# Reading a binder's interface: an antibody Fv on a helix-turn-helix protein

## The target and its site

The target is an HTH cro/C1-type domain-containing protein from Chloroflexia, and the sequence shown may be a single domain of it. Helix-turn-helix domains of this type are best known for binding DNA.

Target sequence: MTYLRIKELAEEQGLNITTFARKAELSYTTAHNLWHDRTDQLNRRTLDRAATALGVTVSDLFGGKPGVPQESDQGSDEGYTKRSGV

The site is mostly helical. Lys7, Glu8, Glu11, Glu12 and Gln13 form one stretch, and Gly14 and Asn16 sit in the loop that follows. Beyond them come Ile17, Thr18, Thr19 and Arg22, with Tyr28, His32 and His36 further along. The surface therefore offers acidic patches, basic patches and a tight turn.

The binder is an antibody Fv, a heavy-chain and a light-chain variable domain, with each chain numbered sequentially from its first residue.

Starting design: VH: QVQLQESGPGLVAPSQSLSITCTVSGFSLTDNTVNWVRQPPGKGLEWLGMITSSGTTHYNSALKSRLSISKDNSKSQVFLKMNSLHTDDTARYYCARNDDDGIFYWGQGTTLTVSS VL: DIVLTQSPASLSASVGETVTITCRASGNIEGLLAWYQQKQGKSPQLLVYSASNLLDGVPSRFSGSGSGTQYSLKINSLQPEDFGSYYCQHNFKAPYTFGGGTKLEIK

In its modelled complex, the second heavy-chain loop (CDR-H2) lies over the target's Glu11 and Glu12. The third (CDR-H3) reaches Ile17 and Thr18. The light chain covers the target from Gly14 to Arg22.

No laboratory affinity measurement supports what follows: structures and binding outcomes alike are computed. Each design below changes the reference, meaning the best design so far. Pause at each question before reading on.

## Around the turn, from Gly14 to Thr19

Begin with heavy-chain Asp101 in CDR-H3, whose side chain hydrogen-bonds to the target's Thr18. The edit D101T replaces the acid with a small, neutral residue. Would you expect heavy-chain D101T to loosen this binder's hold on the target?

No, the predicted hold is about unchanged, and the reference stays as it is. Thr101 makes no steady contact with the target, so the modelled hydrogen bond disappears at no clear cost. Perhaps that bond contributes little in this starting context.

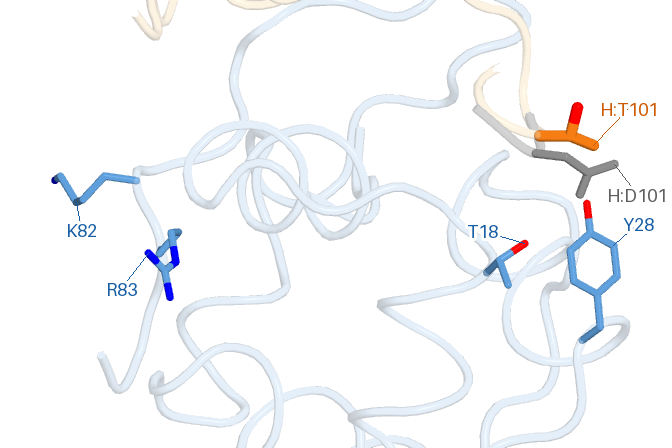
Heavy-chain D101T near the target's Thr18, Tyr28, Lys82 and Arg83, with the old side chain in gray, the new one in orange and the target's residues in blue. In every panel, a dashed line is a polar contact in that particular model; the discussion ignores those that don't recur across predictions.

Next, two edits arrive together. Heavy-chain Thr56 in CDR-H2 packs against the target's Glu12, and light-chain Phe92 in CDR-L3 packs against Thr19. Predict the direction in which heavy-chain T56S/light-chain F92G shifts affinity for the target.

Upward; affinity is predicted to rise, and both edits enter the reference. Ser56 still packs against Glu12, while Gly92 now hydrogen-bonds to Thr19 through its backbone. Heavy-chain Asp101 gains a backbone hydrogen bond to Asn16, and light-chain Tyr96 loses its bond to the backbone of Gly14. A smaller residue at 92 may let the loop sit closer, but the pair was tested together, so neither edit can claim the gain.

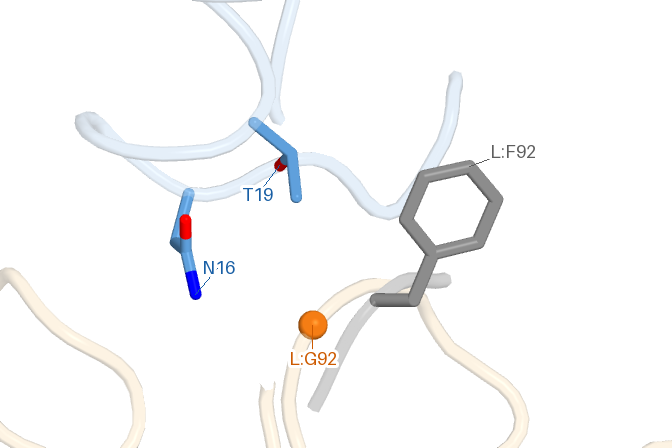
Light-chain F92G beside the target's Asn16 and Thr19.

Now consider heavy-chain Asn32 in CDR-H1, which has no steady target contact, and light-chain Ala94 in CDR-L3, which shares a backbone-to-backbone hydrogen bond with Gly14. Would one anticipate the heavy-chain N32H/light-chain A94V variant to bind the target less well than the reference?

Yes, weaker binding is predicted, and the edits are dropped. His32 still touches nothing steadily. Val94 pairs with and packs on Gln13 instead of Gly14, and the whole pose shifts. Heavy-chain His58 loses its hydrogen bond to the backbone of Glu11, and light-chain Asn91 loses its own to Asn16. The bulkier valine may drive the shift, though the pairing leaves that open.

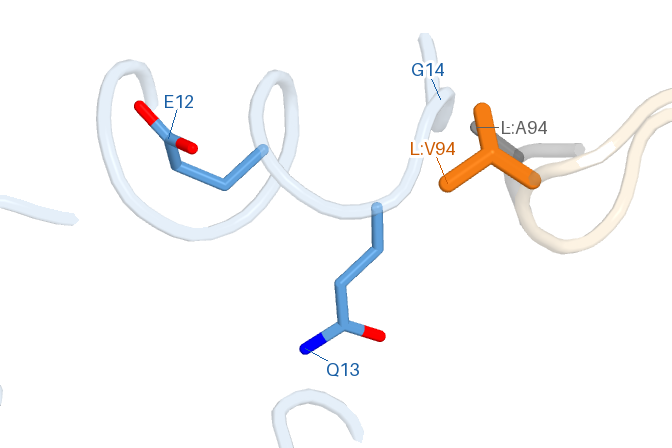
Light-chain A94V near the target's Glu12, Gln13 and Gly14, with the old binder laid onto the new pose.

## From Arg22 across to Glu11 and the histidines

On the light chain, Glu30 in CDR-L1 forms a salt bridge with the target's Arg22 and also a backbone hydrogen bond to it. Asn91 in CDR-L3 bonds to Asn16 through its backbone. Would you expect light-chain E30R/N91Q to loosen this binder's hold on the target?

Yes, it loosens greatly in the prediction, so the reference stands. Arg30 keeps the backbone bond to Arg22 but packs on Lys23, while Gln91 bonds to Asn16 and Thr19. Across the interface, heavy-chain Asp31, Asp100 and Asp101 lose hydrogen bonds to Lys7, His36 and Asn16. A likely contributor is charge: the edit puts a positive side chain where the target is already positive.

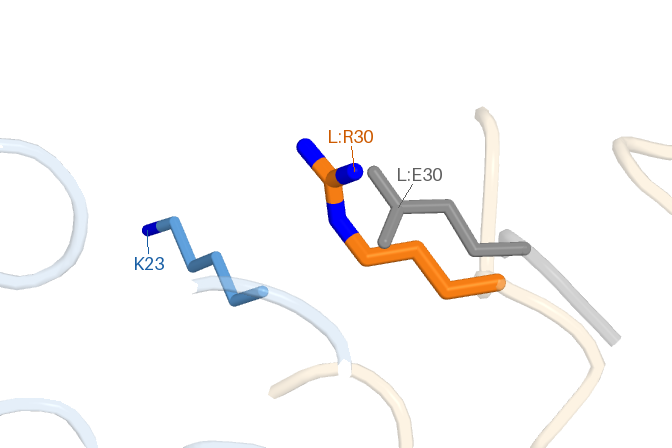
Light-chain E30R near the target's Lys23, with the old binder laid onto the new pose.

Return to the heavy chain. His58 in CDR-H2 hydrogen-bonds to the backbone of Glu11. Asp100 in CDR-H3 packs on Ile17, pairs with it backbone to backbone, and reaches His36 with its side chain. Predict the direction in which heavy-chain H58Y/D100G shifts affinity for the target.

Downward; affinity is predicted to drop sharply, and neither edit is kept. The model finds no placement of this variant reliable enough to read new contacts from. Glycine has no side chain with which to replace the aspartate's reach to His36, which may be part of the loss, but the tyrosine at 58 could matter as much.

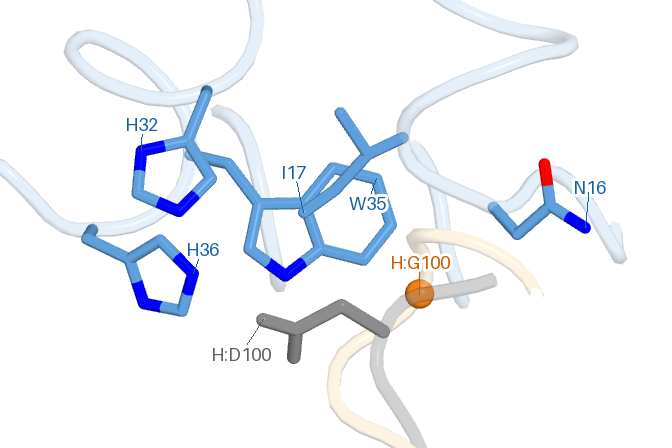
Heavy-chain D100G near the target's Asn16, Ile17, His32, Trp35 and His36.

Two neighbors of Glu11 change next. Heavy-chain Thr33 in CDR-H1 only skims it, whereas Ser53 in CDR-H2 hydrogen-bonds to it. Would one anticipate the heavy-chain T33I/S53R variant to bind the target less well than the reference?

Yes, much weaker binding is predicted, and the reference is unchanged. This may surprise you, since a positive arginine should suit a negative glutamate. Again the model gives no dependable placement, so the contacts cannot explain the result. Arginine's far greater size is one possible obstacle.

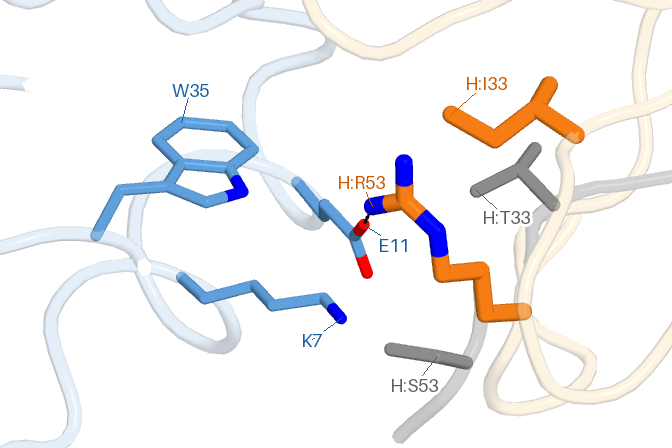
Heavy-chain S53R and T33I near the target's Lys7, Glu11 and Trp35.

Heavy-chain Gly102, in CDR-H3, comes just within reach of the target's Asn16. The edit G102I gives it a bulky, greasy side chain. Would you expect heavy-chain G102I to loosen this binder's hold on the target?

No, it tightens it, according to the prediction, and isoleucine joins the reference. Yet Ile102 makes no steady target contact. Light-chain Gly92 gains a backbone hydrogen bond to Asn16, while heavy-chain Asp100 and Asp101 lose bonds to Ile17, Asn16 and Tyr28. The contacts do not account for the gain. An effect within the binder's own loop is possible, but this is a guess.

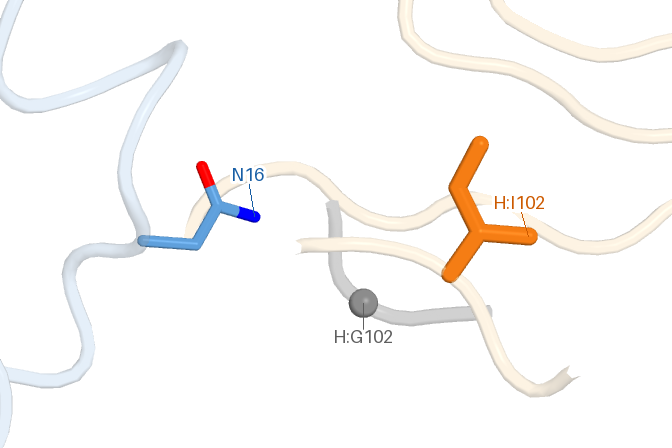
Heavy-chain G102I beside the target's Asn16.

At the edge of the site, heavy-chain Thr30 in CDR-H1 lies near the target's Lys7 with hardly any contact. Predict the direction in which heavy-chain T30D shifts affinity for the target.

Neither direction; predicted affinity is about the same, and the threonine stays. Asp30 makes no steady contact. An acid near a lysine sounds promising, but a charge probably adds little unless it settles close to its partner.

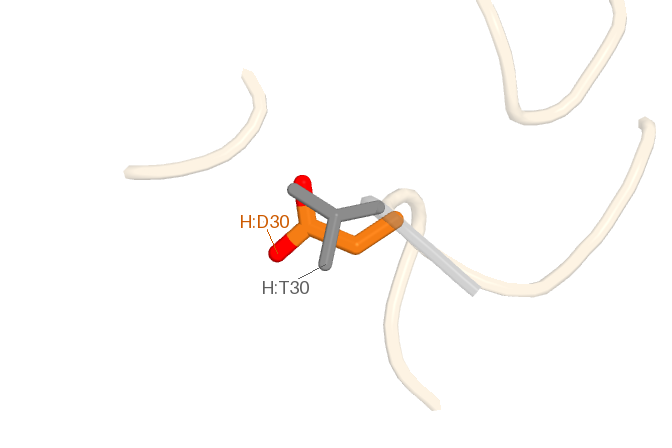
Heavy-chain T30D, with no target residue close enough to be drawn.

## The light chain's third loop and the heavy chain's second

Light-chain Gly92, now in the reference, bonds to Asn16 through its backbone. Would one anticipate the light-chain G92H variant to bind the target less well than the reference?

Yes, weaker binding is predicted, and glycine is retained. His92 merely grazes Thr19, the backbone bond to Asn16 is gone, and neighboring Lys93 no longer packs on Leu15. These losses accompany the drop, but do not prove its cause.

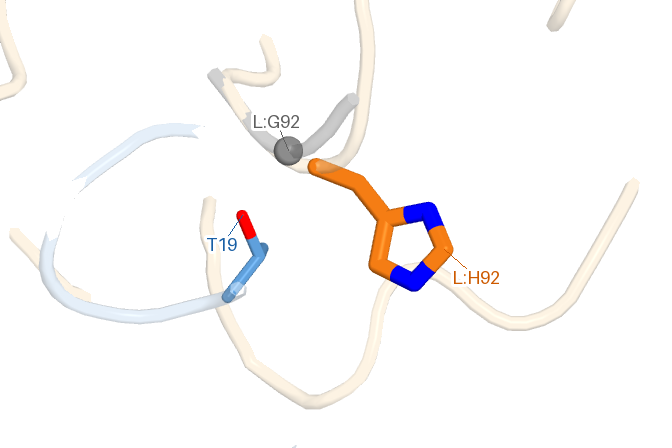
Light-chain G92H near the target's Thr19, with the old binder laid onto the new pose.

Heavy-chain Asp31 in CDR-H1 makes slight contact with Lys7. His58 bonds to the backbone of Glu11 and also packs on Gly14. Would you expect heavy-chain D31L/H58S to loosen this binder's hold on the target?

Yes, it loosens by a large margin in the prediction, and the reference holds its place. No trustworthy placement emerges. Leucine gives up a negative charge near a lysine, and serine is much smaller than histidine; either change could contribute.

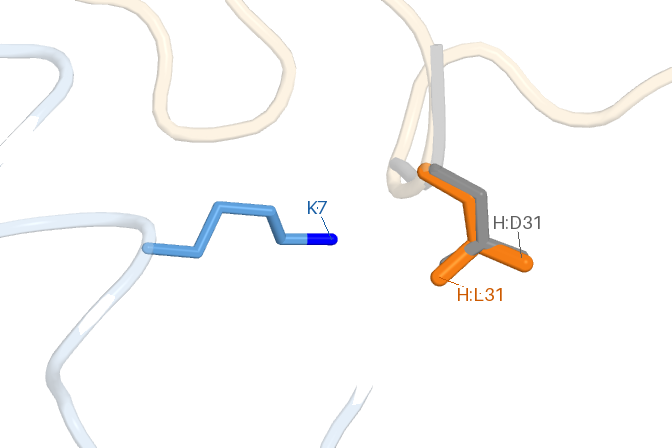
Heavy-chain D31L near the target's Lys7, with the variant laid onto the earlier design's pose.

Heavy-chain Ser53 still hydrogen-bonds to Glu11. Asp101, meanwhile, has become busier than in the starting design: it packs on Asn16 and Ile17 and bonds to Ile17 and Thr18. Predict the direction in which heavy-chain S53D/D101S shifts affinity for the target.

Downward; affinity is predicted to fall steeply, and both edits are set aside. Asp53 gains a salt bridge with Lys7 but sits near Glu11, which has the same charge. Ser101 holds nothing steadily, and the pose shifts. Repulsion at Glu11 may contribute, as may the contacts lost at 101, and this pair cannot separate them.

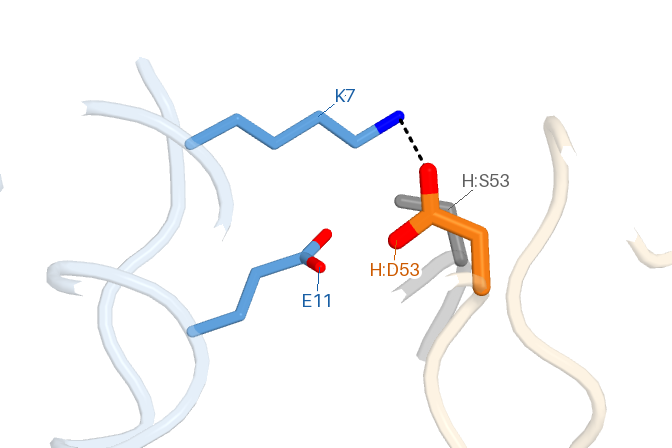
Heavy-chain S53D near the target's Lys7 and Glu11.

Heavy-chain Thr52 in CDR-H2 packs on Glu11 and hydrogen-bonds to it, while Asp100 packs on Ile17 and bonds to His36. Would one anticipate the heavy-chain T52N/D100Q variant to bind the target less well than the reference?

Yes, weaker binding is predicted, and the reference carries on unaltered. Asn52 still packs on Glu11 and bonds to its backbone, and His58 picks up a bond to the backbone of Gly14. Gln100, however, loses its steady contacts. Glutamine lacks the negative charge that may suit a histidine, a plausible but unisolated reason.

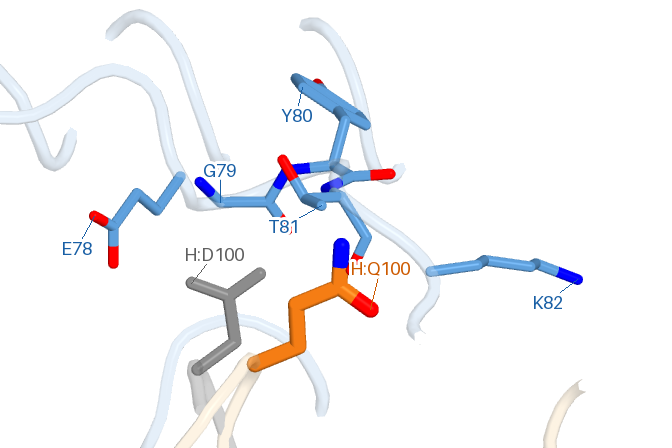
Heavy-chain D100Q near the target's Glu78, Gly79, Tyr80, Thr81 and Lys82, with the old binder laid onto the new pose.

His58 changes once more, still bonded to the backbone of Glu11 and packed on Gly14. With it changes light-chain Ala94, which pairs backbone to backbone with Gly14. Would you expect heavy-chain H58L/light-chain A94R to loosen this binder's hold on the target?

Yes, a much looser hold is predicted, and neither edit is adopted. The model offers no reliable placement. Leucine's side chain cannot form histidine's hydrogen bond, which may explain some of the loss; the long, charged arginine may explain some too.

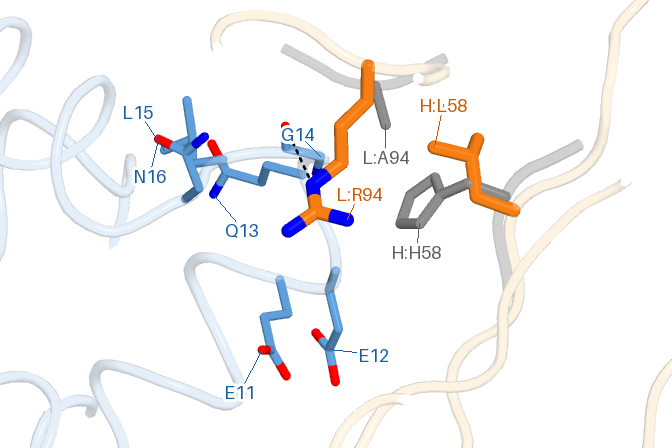
Light-chain A94R and heavy-chain H58L near the target's Glu11, Glu12, Gln13, Gly14, Leu15 and Asn16.

## Gly14, the histidines and the rim

Light-chain Gly92 bonds to Asn16 through its backbone, and Ala94 pairs with Gly14. The next design puts back the starting phenylalanine at 92 and places valine at 94. Predict the direction in which light-chain G92F/A94V shifts affinity for the target.

Upward; affinity is predicted to rise, and both edits join the reference. Phe92 only brushes Thr19, and Val94 packs on Gly14. The backbone bonds to Asn16 and Gly14 vanish, as does Lys93's packing on Leu15. Nonpolar packing by valine may help, but the contacts do not fully explain the gain, and the edits share it.

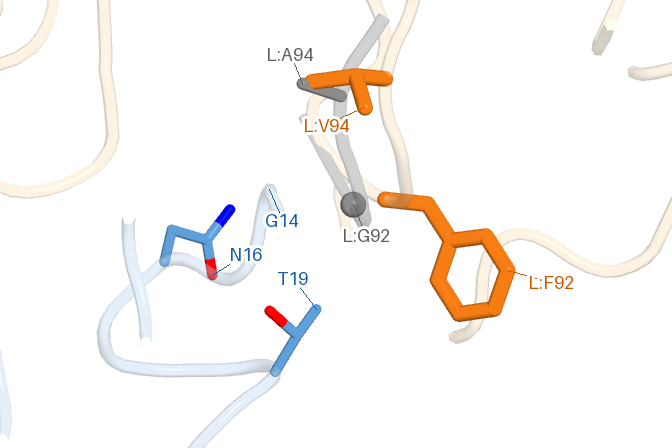
Light-chain G92F and A94V near the target's Gly14, Asn16 and Thr19.

In this reference, heavy-chain Asp100 packs on Ile17 and hydrogen-bonds to both His32 and His36. His58 keeps its contacts with Glu11 and Gly14. Would one anticipate the heavy-chain H58N/D100Y variant to bind the target less well than the reference?

Yes, far weaker binding is predicted, and the original pair remains. No dependable placement results. Tyrosine is bulkier than aspartate and lacks its negative charge, which may hurt beside the histidines, though the change at 58 clouds the matter.

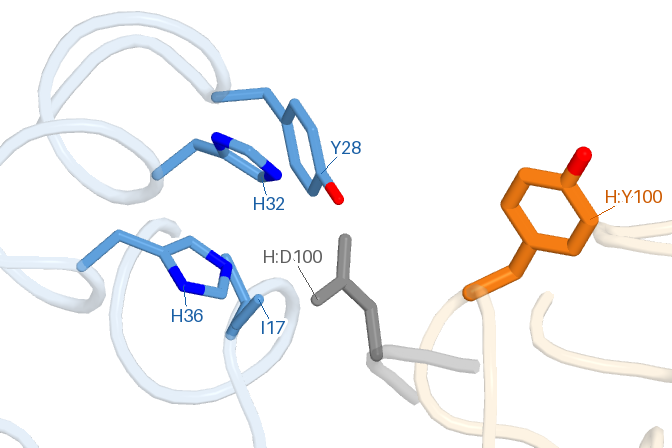
Heavy-chain D100Y near the target's Ile17, Tyr28, His32 and His36, with the variant laid onto the earlier design's pose.

Heavy-chain Asn32 and light-chain Lys93 have no steady target contact here. Would you expect heavy-chain N32H/light-chain K93I to loosen this binder's hold on the target?

No, the predicted hold is about unchanged, and the reference stays. Neither His32 nor Ile93 gains a steady contact, which fits positions that matter little to the interface.

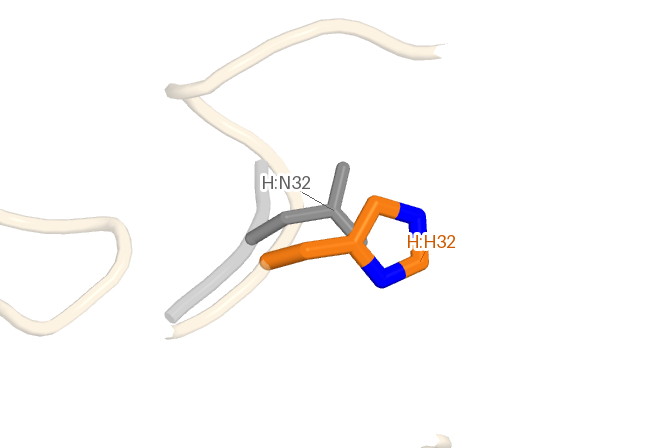
Heavy-chain N32H, with no target residue close enough to be drawn.

Finally, heavy-chain Phe104, at the base of CDR-H3, has no steady target contact, and neither does Lys93. Predict the direction in which heavy-chain F104A/light-chain K93I shifts affinity for the target.

Neither direction; affinity is predicted to stay about the same, and the edits are not carried forward. Ala104 and Ile93 also lack steady contacts, consistent with a spot away from the target.

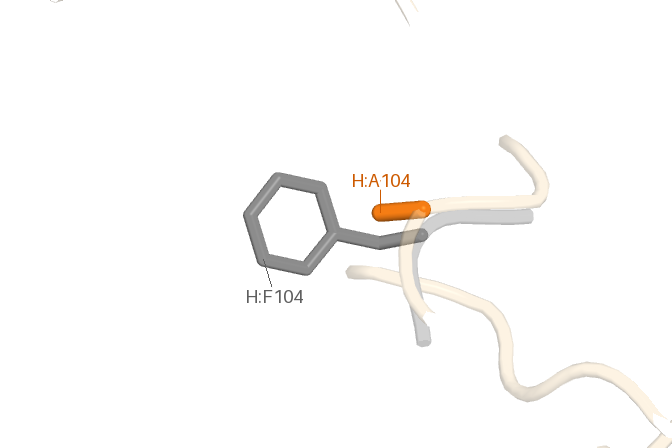
Heavy-chain F104A, with no target residue close enough to be drawn.

The overall best is therefore the reference that took in G92F/A94V. It differs from the start by heavy-chain T56S and G102I and light-chain A94V, and its predicted binding is far stronger.

Final design: VH: QVQLQESGPGLVAPSQSLSITCTVSGFSLTDNTVNWVRQPPGKGLEWLGMITSSGSTHYNSALKSRLSISKDNSKSQVFLKMNSLHTDDTARYYCARNDDDIIFYWGQGTTLTVSS VL: DIVLTQSPASLSASVGETVTITCRASGNIEGLLAWYQQKQGKSPQLLVYSASNLLDGVPSRFSGSGSGTQYSLKINSLQPEDFGSYYCQHNFKVPYTFGGGTKLEIK

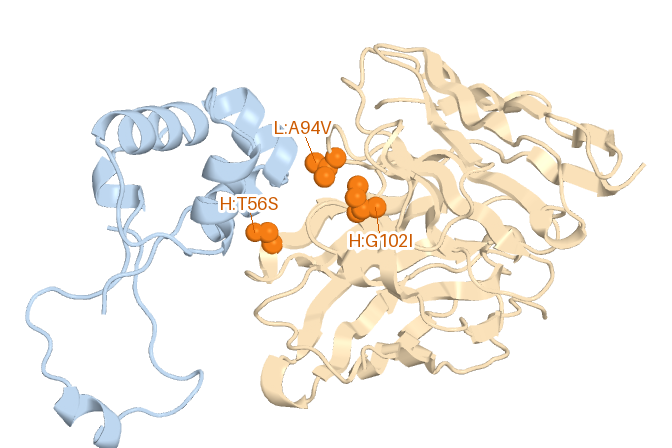
The whole final complex, with the target in pale blue, the binder in pale orange, and the side chains that differ from the start as orange spheres.

## What this target wants from a binder

The predictions favor small, polar CDR-H2 side chains over Glu11. Heavy-chain Thr52 and Ser53 both bond to it, and arginine and aspartate at 53 each appear in much weaker designs. Histidine is the safest choice at 58: tyrosine, serine, leucine and asparagine all accompany large predicted losses, though always beside another edit.

In CDR-H3, the predictions favor a negative side chain at 100, facing His32 and His36 and packing on Ile17. Glycine, glutamine and tyrosine all coincide with losses, again in pairs. Asp101 is less certain: threonine costs little in the starting design, while serine belongs to a much weaker pair later. Isoleucine at 102 helps on its own, for reasons the contacts leave unclear.

On the light chain, an acid at 30 suits Arg22, and a positive charge there is best avoided. Position 92 depends on its surroundings: glycine and phenylalanine each appear in improved designs, while histidine alone weakens the binder. Valine at 94 goes with a loss in one context and a gain in another, so judge it together with its neighbors. Arginine there appears only in a much weaker pair.

The rim, including heavy-chain Thr30 and Phe104 and light-chain Lys93, seems tolerant but offers little predicted gain from the edits tried.